The surface this nanobody is modelled to cover on its target, a SnoaL-like domain-containing protein, takes in the N-terminal segment, one face of the helix that follows, and a nearby strand. It mixes acidic side chains with hydrophobic ones.

Target sequence: MDDLTLPAAIAAFITATNAADSDQFVAQFTPDAVLDDWGTTYNGPTEIAKWNQTDNIGKQSHFELEDFTQDNAMTWTVQLNVTGNGFNGTSPFRMTIKDDLLVRVEILPD

Starting nanobody: QVQLQESGGGLVQAGGSLRLSCAASGITISSANMAWYRQTPGKQRERIAIILRGGSTRYVDSVKGRFTISRDDAKNTMYLQMNSLIPEDTAVYYCNLKDVLSDEASQFWGRGTQVTVSS

In silico complex, binder last:
């Protein structure tokens, strides 16, 4: 019943990617954050920045937000259509927020 | 203030048809993905159809081929054409708007409209 607004860190994850702003992209993650791309994990901002360069902004990824749900107090699932020079398709991104920063991003198979 | 107003619900015999409308105010639907949900008592709300800004549609299997979601951006209104209705379609139907282009991506809900399909 309740209206729902996407957390700012999740919105910035999307908009920074679309703007090719790698500094703002990495800034959304906590120092101990984990990005999990189909089972391959990237731990902390340095490894996440490398993933961004090899698989995300460096592949000119563009995200179109299709849907989002809040799974619990900290966890959100976001349906993103991804286009670019790497992966193309729709994938669920499960994201965990603490103190308005990303502590975990899981890119899941559709 | 964003408001969504459903209309077109009611009582219909099995095999009949209804057309639901969702009129939006306070927001232009052209920037939004729109969806229909339904809920029966004691169950979670289920998304049954979605229409994207570009016009692409998706349906759950239980309604595919019987229901058609559409949008008229000039009238700021979304529709659900419901054909070949069965008693299992009895539910409260909710309009949902996903404002996916704003700086604060948001979802909004209508108040719902009852559809009752008698055997």
């Amino acid at each position: 019943m309740d209206d729902l607004t996407l957390p700012a860190a999740i919105a910035a994850f999307i908009t920074a990617t679309n703007a090719a702003d790698s500094d703002q992209f990495v800034a959304q993650f906590t120092p101990d954050a984990v990005l999990d791309d189909w089972g391959t994990t990237y731990n902390g901002p340095t490894e996440i920045a490398k993933w961004n360069q090899t698989d995300n902004i460096g592949k000119q990824s563009h995200f179109e937000l299709e849907d989002f749900t809040q799974d619990n107090a900290m966890t959100w699932t976001v349906q993103l259509n991804v286009t670019g020079n790497g992966f193309n398709g729709t994938s669920p991104f499960r994201m965990t927020i603490k103190d308005d920063l990303l502590v975990r991003v899981e890119i899941l198979p559709d | 203030q964003v408001q969504l107003q459903e209309s077109g619900g009611g009582l219909v015999q099995a095999g009949g048809s209804l057309r639901l409308s969702c009129a939006a105010s306070g927001i232009t639907i052209s920037s939004a993905n729109m969806a229909w949900y339904r809920q029966t008592p004691g169950k979670q709300r289920e998304r049954i159809a979605i229409i994207l800004r570009g016009g692409s549609t998706r349906y759950v299997d239980s309604v595919k081929g019987r229901f058609t979601i559409s949008r008229d951006d000039a009238k700021n209104t979304m529709y659900l054409q419901m054909n070949s209705l069965i008693p299992e379609d009895t539910a409260v139907y909710y309009c949902n708007l996903k404002d996916v282009l704003s700086d604060e991506a948001s979802q909004f809900w209508g108040r719902g409209t009852q559809v009752t399909v008698s055997s």

All structures and binding effects here are computed predictions, and none is an experimental finding. Residues are numbered sequentially along each chain, without an antibody numbering scheme. Each design is made from the reference, the best design so far, and compared with it. The first reference is the starting nanobody, which cannot be placed reliably on the target.

## Design 1

Relative to the reference, would N33→F/Q107→Y be expected to raise or lower binding?

Prediction: Lower it, most likely. Aromatic rings replace amides in the binding loops CDR1 and CDR3. Neither version has a dependable pose, so contacts cannot explain the loss, and the mutations are dropped.

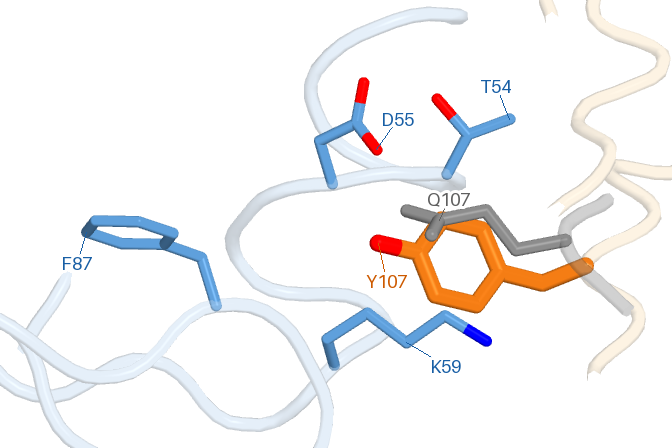
Q107→Y, with the old binder laid onto the new pose, the old side chain gray, the new one orange, and target T54, D55, K59 and F87 blue. Here and below, any dashes link polar atoms that lie close in one sampled model; the discussion ignores those that don't recur across predictions.

## Design 2

Indicate whether K98→A/V100→L raises, lowers or preserves predicted binding.

Prediction: Lowers it. CDR3 gives up a positive charge and gains a longer hydrophobic side chain. The placement stays uncertain, and the two effects cannot be separated. The reference stands.

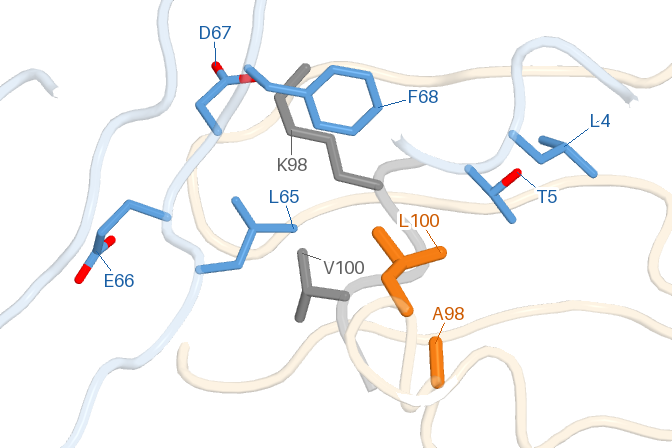
K98→A/V100→L beside target L4, T5 and L65 to F68.

## Design 3

True or false: with R53→K/K98→R/E104→L, the nanobody is expected to bind less well than the reference.

Prediction: True. Two mutations, in CDR2 and CDR3, keep a positive charge but reshape it, while the third makes an acidic CDR3 position hydrophobic. No trustworthy interface emerges to show which matters, and none is kept.

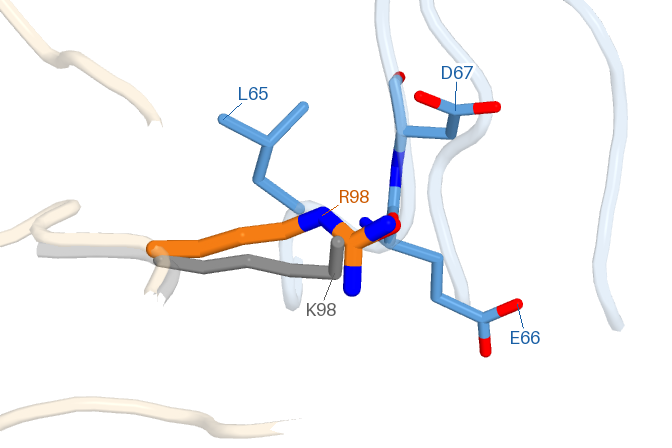
K98→R near target L65, E66 and D67, with the old binder overlaid on the new pose.

## Design 4

How does R58→N/V100→M look for binding?

Prediction: Poor; modelled binding deteriorates. CDR2 loses a charge, and flexible methionine replaces a compact valine in CDR3. With the pose unresolved, the cause is unknown. Both mutations are discarded.

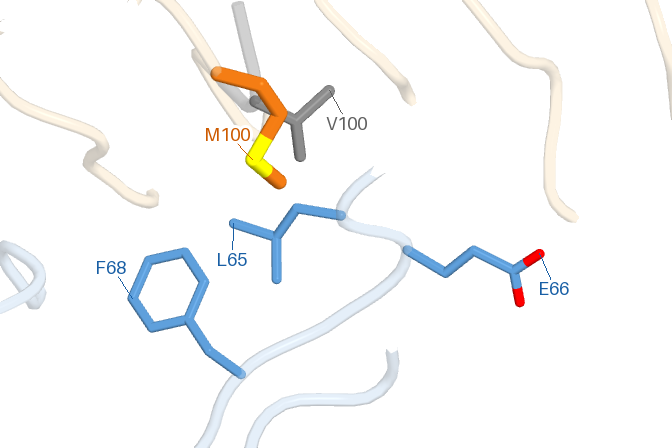
V100→M beside target L65, E66 and F68.

## Design 5

Would K98→R/E104→Y/A105→T be expected to strengthen or weaken binding relative to the reference?

Prediction: Weaken it, most likely. All three CDR3 side chains grow and a negative charge disappears, but there are still no reliable contacts to interpret. The reference is unchanged.

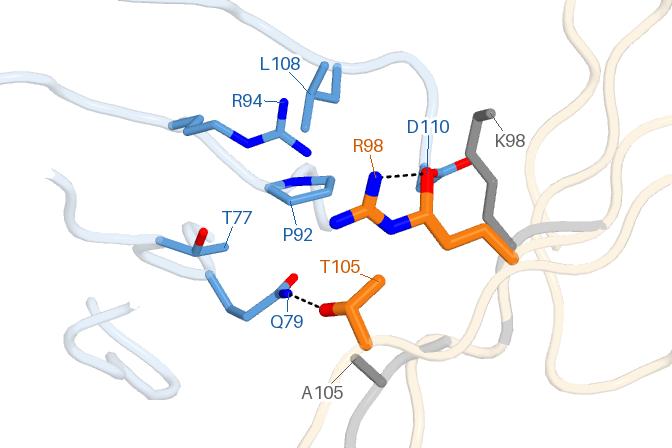
K98→R/A105→T near target T77, Q79, P92 and R94, with the old binder overlaid on the new pose.

## Design 6

Indicate whether I50→K/V100→Y raises, lowers or preserves predicted binding.

Prediction: Lowers it. A charge replaces a hydrophobic side chain in CDR2, and a large ring enters CDR3. The nanobody again finds no convincing position, leaving the loss unexplained. The starting sequence remains the reference.

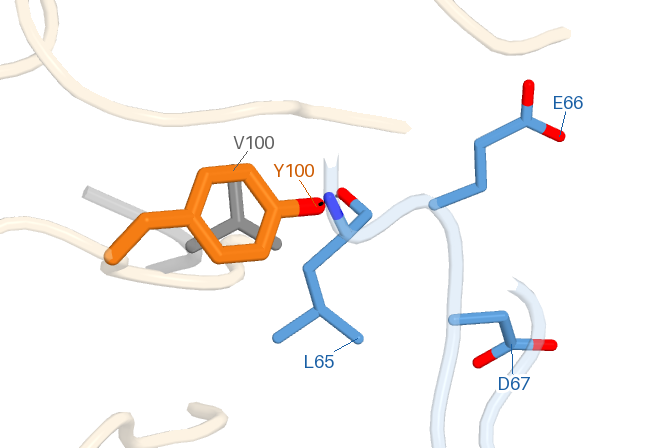
V100→Y beside target L65, E66 and D67.

## Design 7

True or false: with L52→K/D99→N, the nanobody is no longer predicted to bind as well as the reference.

Prediction: False; it is expected to bind far better. The nanobody now has a well-defined pose, and both mutations enter the reference.

Their own contacts do not explain the gain: K52, in CDR2, makes no lasting contact, and N99, in CDR3, only grazes target F68. Both make the binder more positive, which may suit this acidic surface, or N99 may help the loop take a useful shape. Neither can be credited alone.

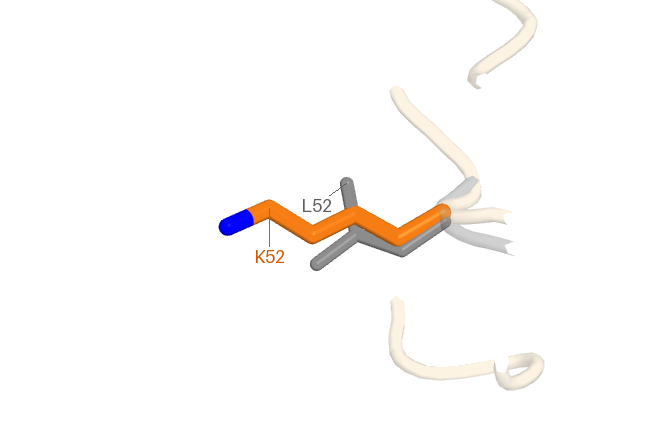
L52→K, with the old binder overlaid on the new pose and no target residue near enough to draw.

## Design 8

How does N99→L/V100→I/D103→N look for binding?

Prediction: Very poor; modelled binding falls sharply. In the reference's CDR3, V100 rests against target L65, while N99 and D103 brush target F68 and T15, respectively. After mutation the pose becomes unreliable. Since two of these positions contribute so little contact, a change in loop shape is one possible cause. The mutations are dropped.

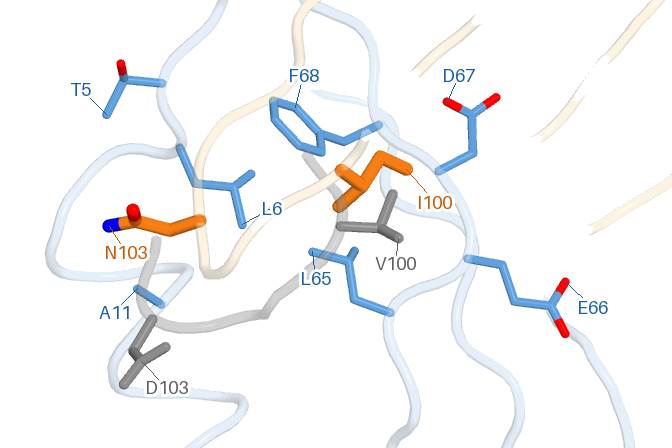
V100→I/D103→N among target L6, A11 and L65 to F68.

## Design 9

Relative to the reference, would A105→Y/Q107→V be expected to raise or lower binding?

Prediction: Lower it greatly. In the reference, CDR3 residues A105 and Q107 form backbone-to-backbone hydrogen bonds with target L6 and L4, respectively, and lie against those leucines and target F68. The mutant has no dependable pose and is set aside. Backbone pairing needs close approach, so a bulky tyrosine may obstruct it, although the branched valine could also be responsible.

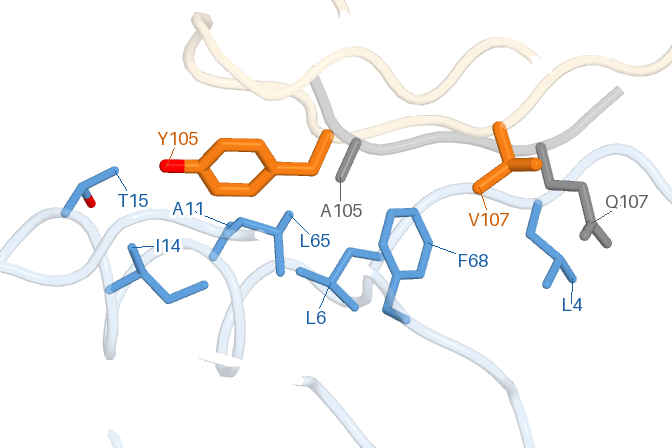
A105→Y/Q107→V among target L4, L6, L65 and F68.

## Design 10

Indicate whether K98→F/N99→A raises, lowers or preserves predicted binding.

Prediction: Lowers it by a wide margin. In the reference's CDR3, K98 forms a salt bridge with target D67, hydrogen-bonds to the backbone of target F68 and leans on that residue, which N99 merely skims. Phenylalanine can supply neither polar interaction, plausibly explaining why the pose is no longer secure, though A99 may contribute. The reference stands.

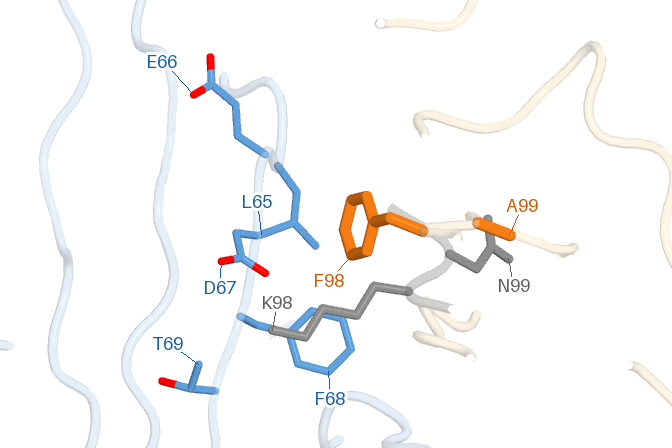
K98→F/N99→A beside target L65 to T69.

## Design 11

True or false: with V100→L/S106→G, the nanobody is expected to bind less well than the reference.

Prediction: False; it should bind better, and it becomes the reference. Where V100 reaches only target L65, L100 also meets target E66 and F68, suggesting that its extra length fits this strand. Also in CDR3, G106 keeps serine's faint contacts with target L4, T5 and F68 and adds one with L6.

Elsewhere, binder R53 gains a hydrogen bond to the target's L65 backbone, binder N33 loses one to the target's E66 backbone, and binder A105 leaves target F68. Either mutation could drive these shifts.

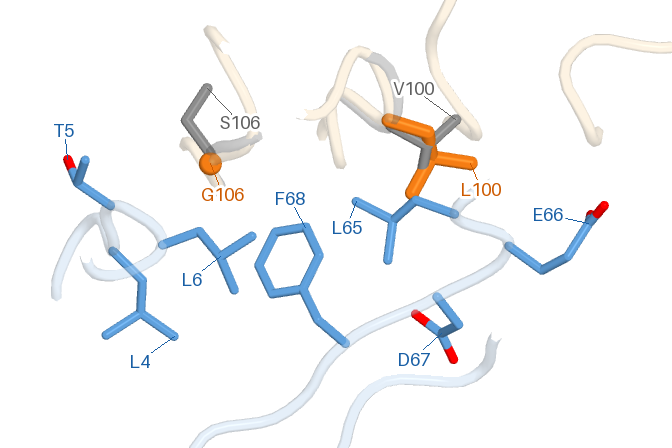
V100→L/S106→G with target L4 to L6 and L65 to F68.

## Design 12

How does S102→H/A105→E look for binding?

Prediction: Very poor; computed binding drops steeply. In CDR3, S102 sits against I14 of the target helix, whereas H102 meets target T15 instead. E105 retains the backbone bond and packing with target L6 and adds target L65, and binder N33 regains its hydrogen bond. Added contacts need not be favorable: a carboxylate beside leucines on an acidic target is probably costly, and histidine may fit poorly too. Neither mutation is kept.

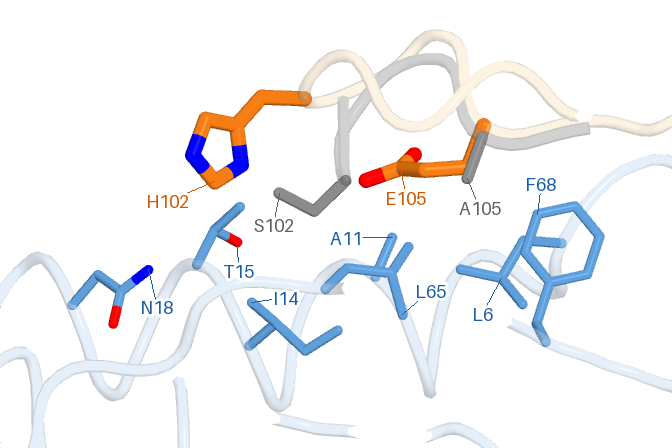
S102→H/A105→E among target L6, I14, T15 and L65.

## Design 13

Would R53→K/L100→I be expected to strengthen or weaken binding relative to the reference?

Prediction: Weaken it, most likely. From CDR2, R53 forms salt bridges with target E64 and E66 and a hydrogen bond to the target's L65 backbone. K53 only grazes E64, suggesting that charge alone cannot replace arginine's reach and broad hydrogen-bonding group. Meanwhile I100 keeps target L65 but loses E66 and F68. Both mutations shed contacts, and both are discarded.

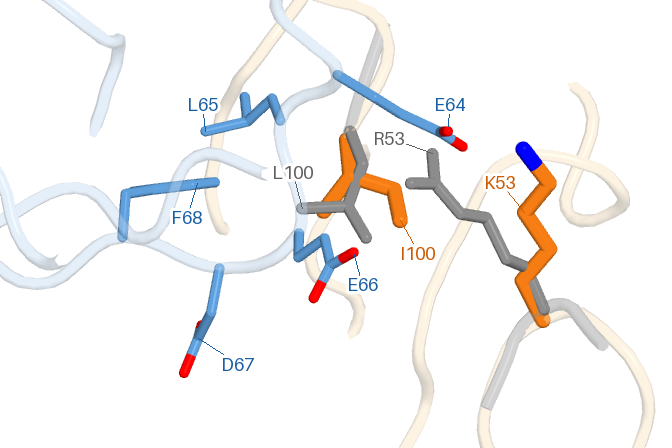
R53→K/L100→I beside target E64 to F68.

## Design 14

Indicate whether R58→K/S102→I/E104→D raises, lowers or preserves predicted binding.

Prediction: Raises it, and all three mutations are carried forward. S102 meets only target I14, but I102 spreads across A11, I14 and T15 on the target helix. Positions 58 in CDR2 and 104 in CDR3 have no persistent target contact before or after. Hydrophobic coverage of the helix is thus the likeliest explanation, although no design isolates it.

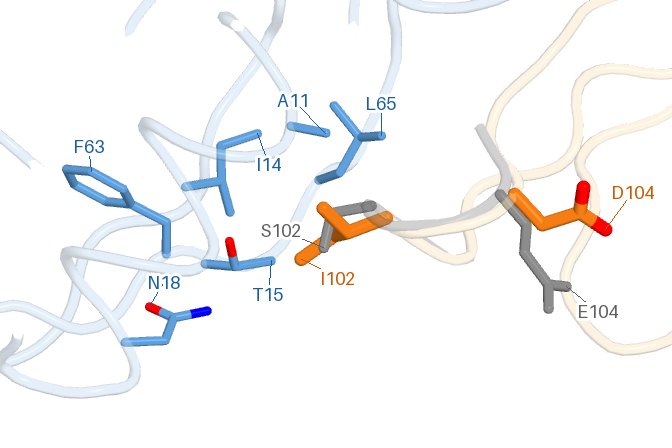
S102→I/E104→D with target A11, I14, T15 and N18.

## Design 15

True or false: with L100→F/D103→E, the nanobody is no longer predicted to bind as well as the reference.

Prediction: True, so the reference stays. F100 keeps leucine's partners and adds target D67, while E103 loses aspartate's light touch on target T15. Binder R53 also loses its bond to the target's L65 backbone, and binder Q107 its packing against target L4. The larger ring may gain its contact by displacing other parts of the interface.

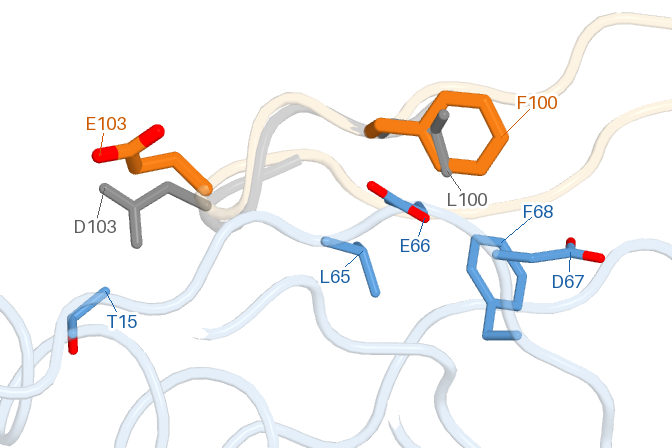
L100→F/D103→E with target T15 and L65 to F68.

## Design 16

How does A105→S/F108→Y look for binding?

Prediction: Poor; modelled binding declines. Each mutation adds a hydroxyl to CDR3. S105 holds target L6 as alanine does, and Y108 lies against target D3 as phenylalanine does, so the contacts do not account for the loss. Partly burying an unpaired hydroxyl is one possible cost. Both are dropped.

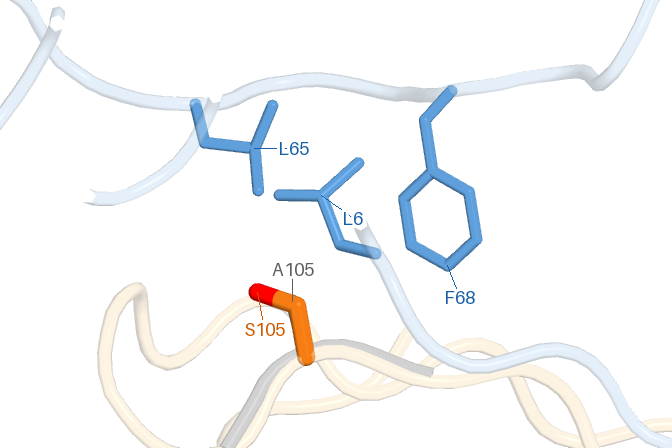
A105→S beside target L6, L65 and F68.

## Design 17

Relative to the reference, would L100→V/I102→V be expected to raise or lower binding?

Prediction: Lower it, most likely. Both CDR3 side chains shrink. V100 retains target L65 but gives up E66 and F68, while V102 still reaches target A11, I14 and T15. This supports the value of leucine's length at binder position 100, though thinner coverage of the helix may also count. The reference holds.

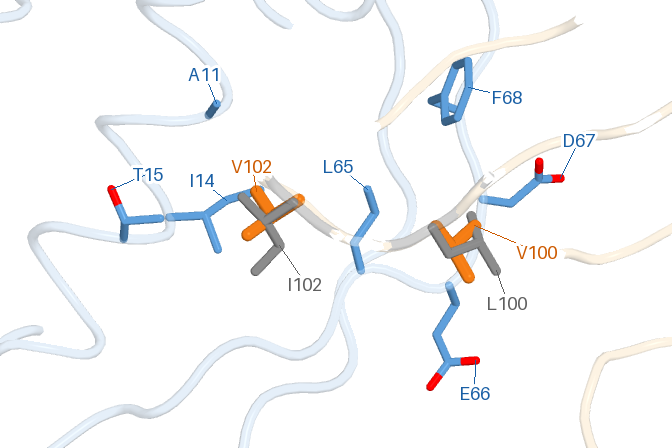
L100→V/I102→V with target A11, I14, T15 and L65 to F68.

## Design 18

Indicate whether K98→L/A105→G/G106→A raises, lowers or preserves predicted binding.

Prediction: Lowers it, so these CDR3 mutations are not kept. L98 lies against target D67 and F68 but lacks lysine's salt bridge and hydrogen bond. G105 keeps its backbone bond to target L6 without alanine's packing, A106 no longer brushes that leucine, and binder L100 loses target F68. Any of these losses could contribute.

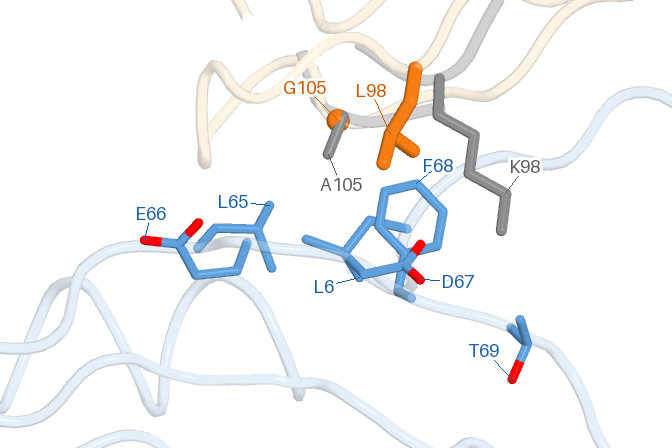
K98→L/A105→G with target L6 and L65 to T69.

## What the target favors

The best design overall is design 14, predicted to bind far better than the start through a confidently modelled interface. It carries L52→K/R58→K/D99→N/V100→L/S102→I/E104→D/S106→G.

Final sequence: QVQLQESGGGLVQAGGSLRLSCAASGITISSANMAWYRQTPGKQRERIAIIKRGGSTKYVDSVKGRFTISRDDAKNTMYLQMNSLIPEDTAVYYCNLKNLLIDDAGQFWGRGTQVTVSS

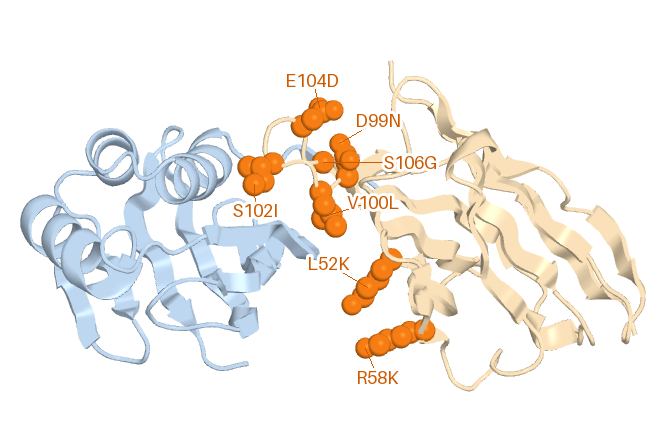
The whole final complex, with the target pale blue, the binder pale orange and side chains that differ from the start as orange spheres.

The predictions favor a binder that meets the target's acidic strand with positive, hydrogen-bonding side chains: arginine at 53 for target E64 and the L65 backbone, and lysine at 98 for target D67 and the F68 backbone. They also favor medium-sized hydrophobic residues, with leucine at 100 across target L65, E66 and F68 and isoleucine at 102 on the helix.

Along the target's N-terminal segment, a small, nonpolar A105 and an unbranched Q107 pair with the backbone of target L6 and L4, with glycine between them. Binder F108 covers target D3, and framework residues R45, Y94 and W109 gather around target M1. Binder K52 and N99 are worth retaining together despite their scant contact.

Because the mutations come in groups, the cautions are inferences. The predictions argue against hydrophobic replacements at binder position 98, lysine at 53, valine, isoleucine or an aromatic ring at 100, and either removing alanine's methyl group or adding bulk, polarity or charge at 105.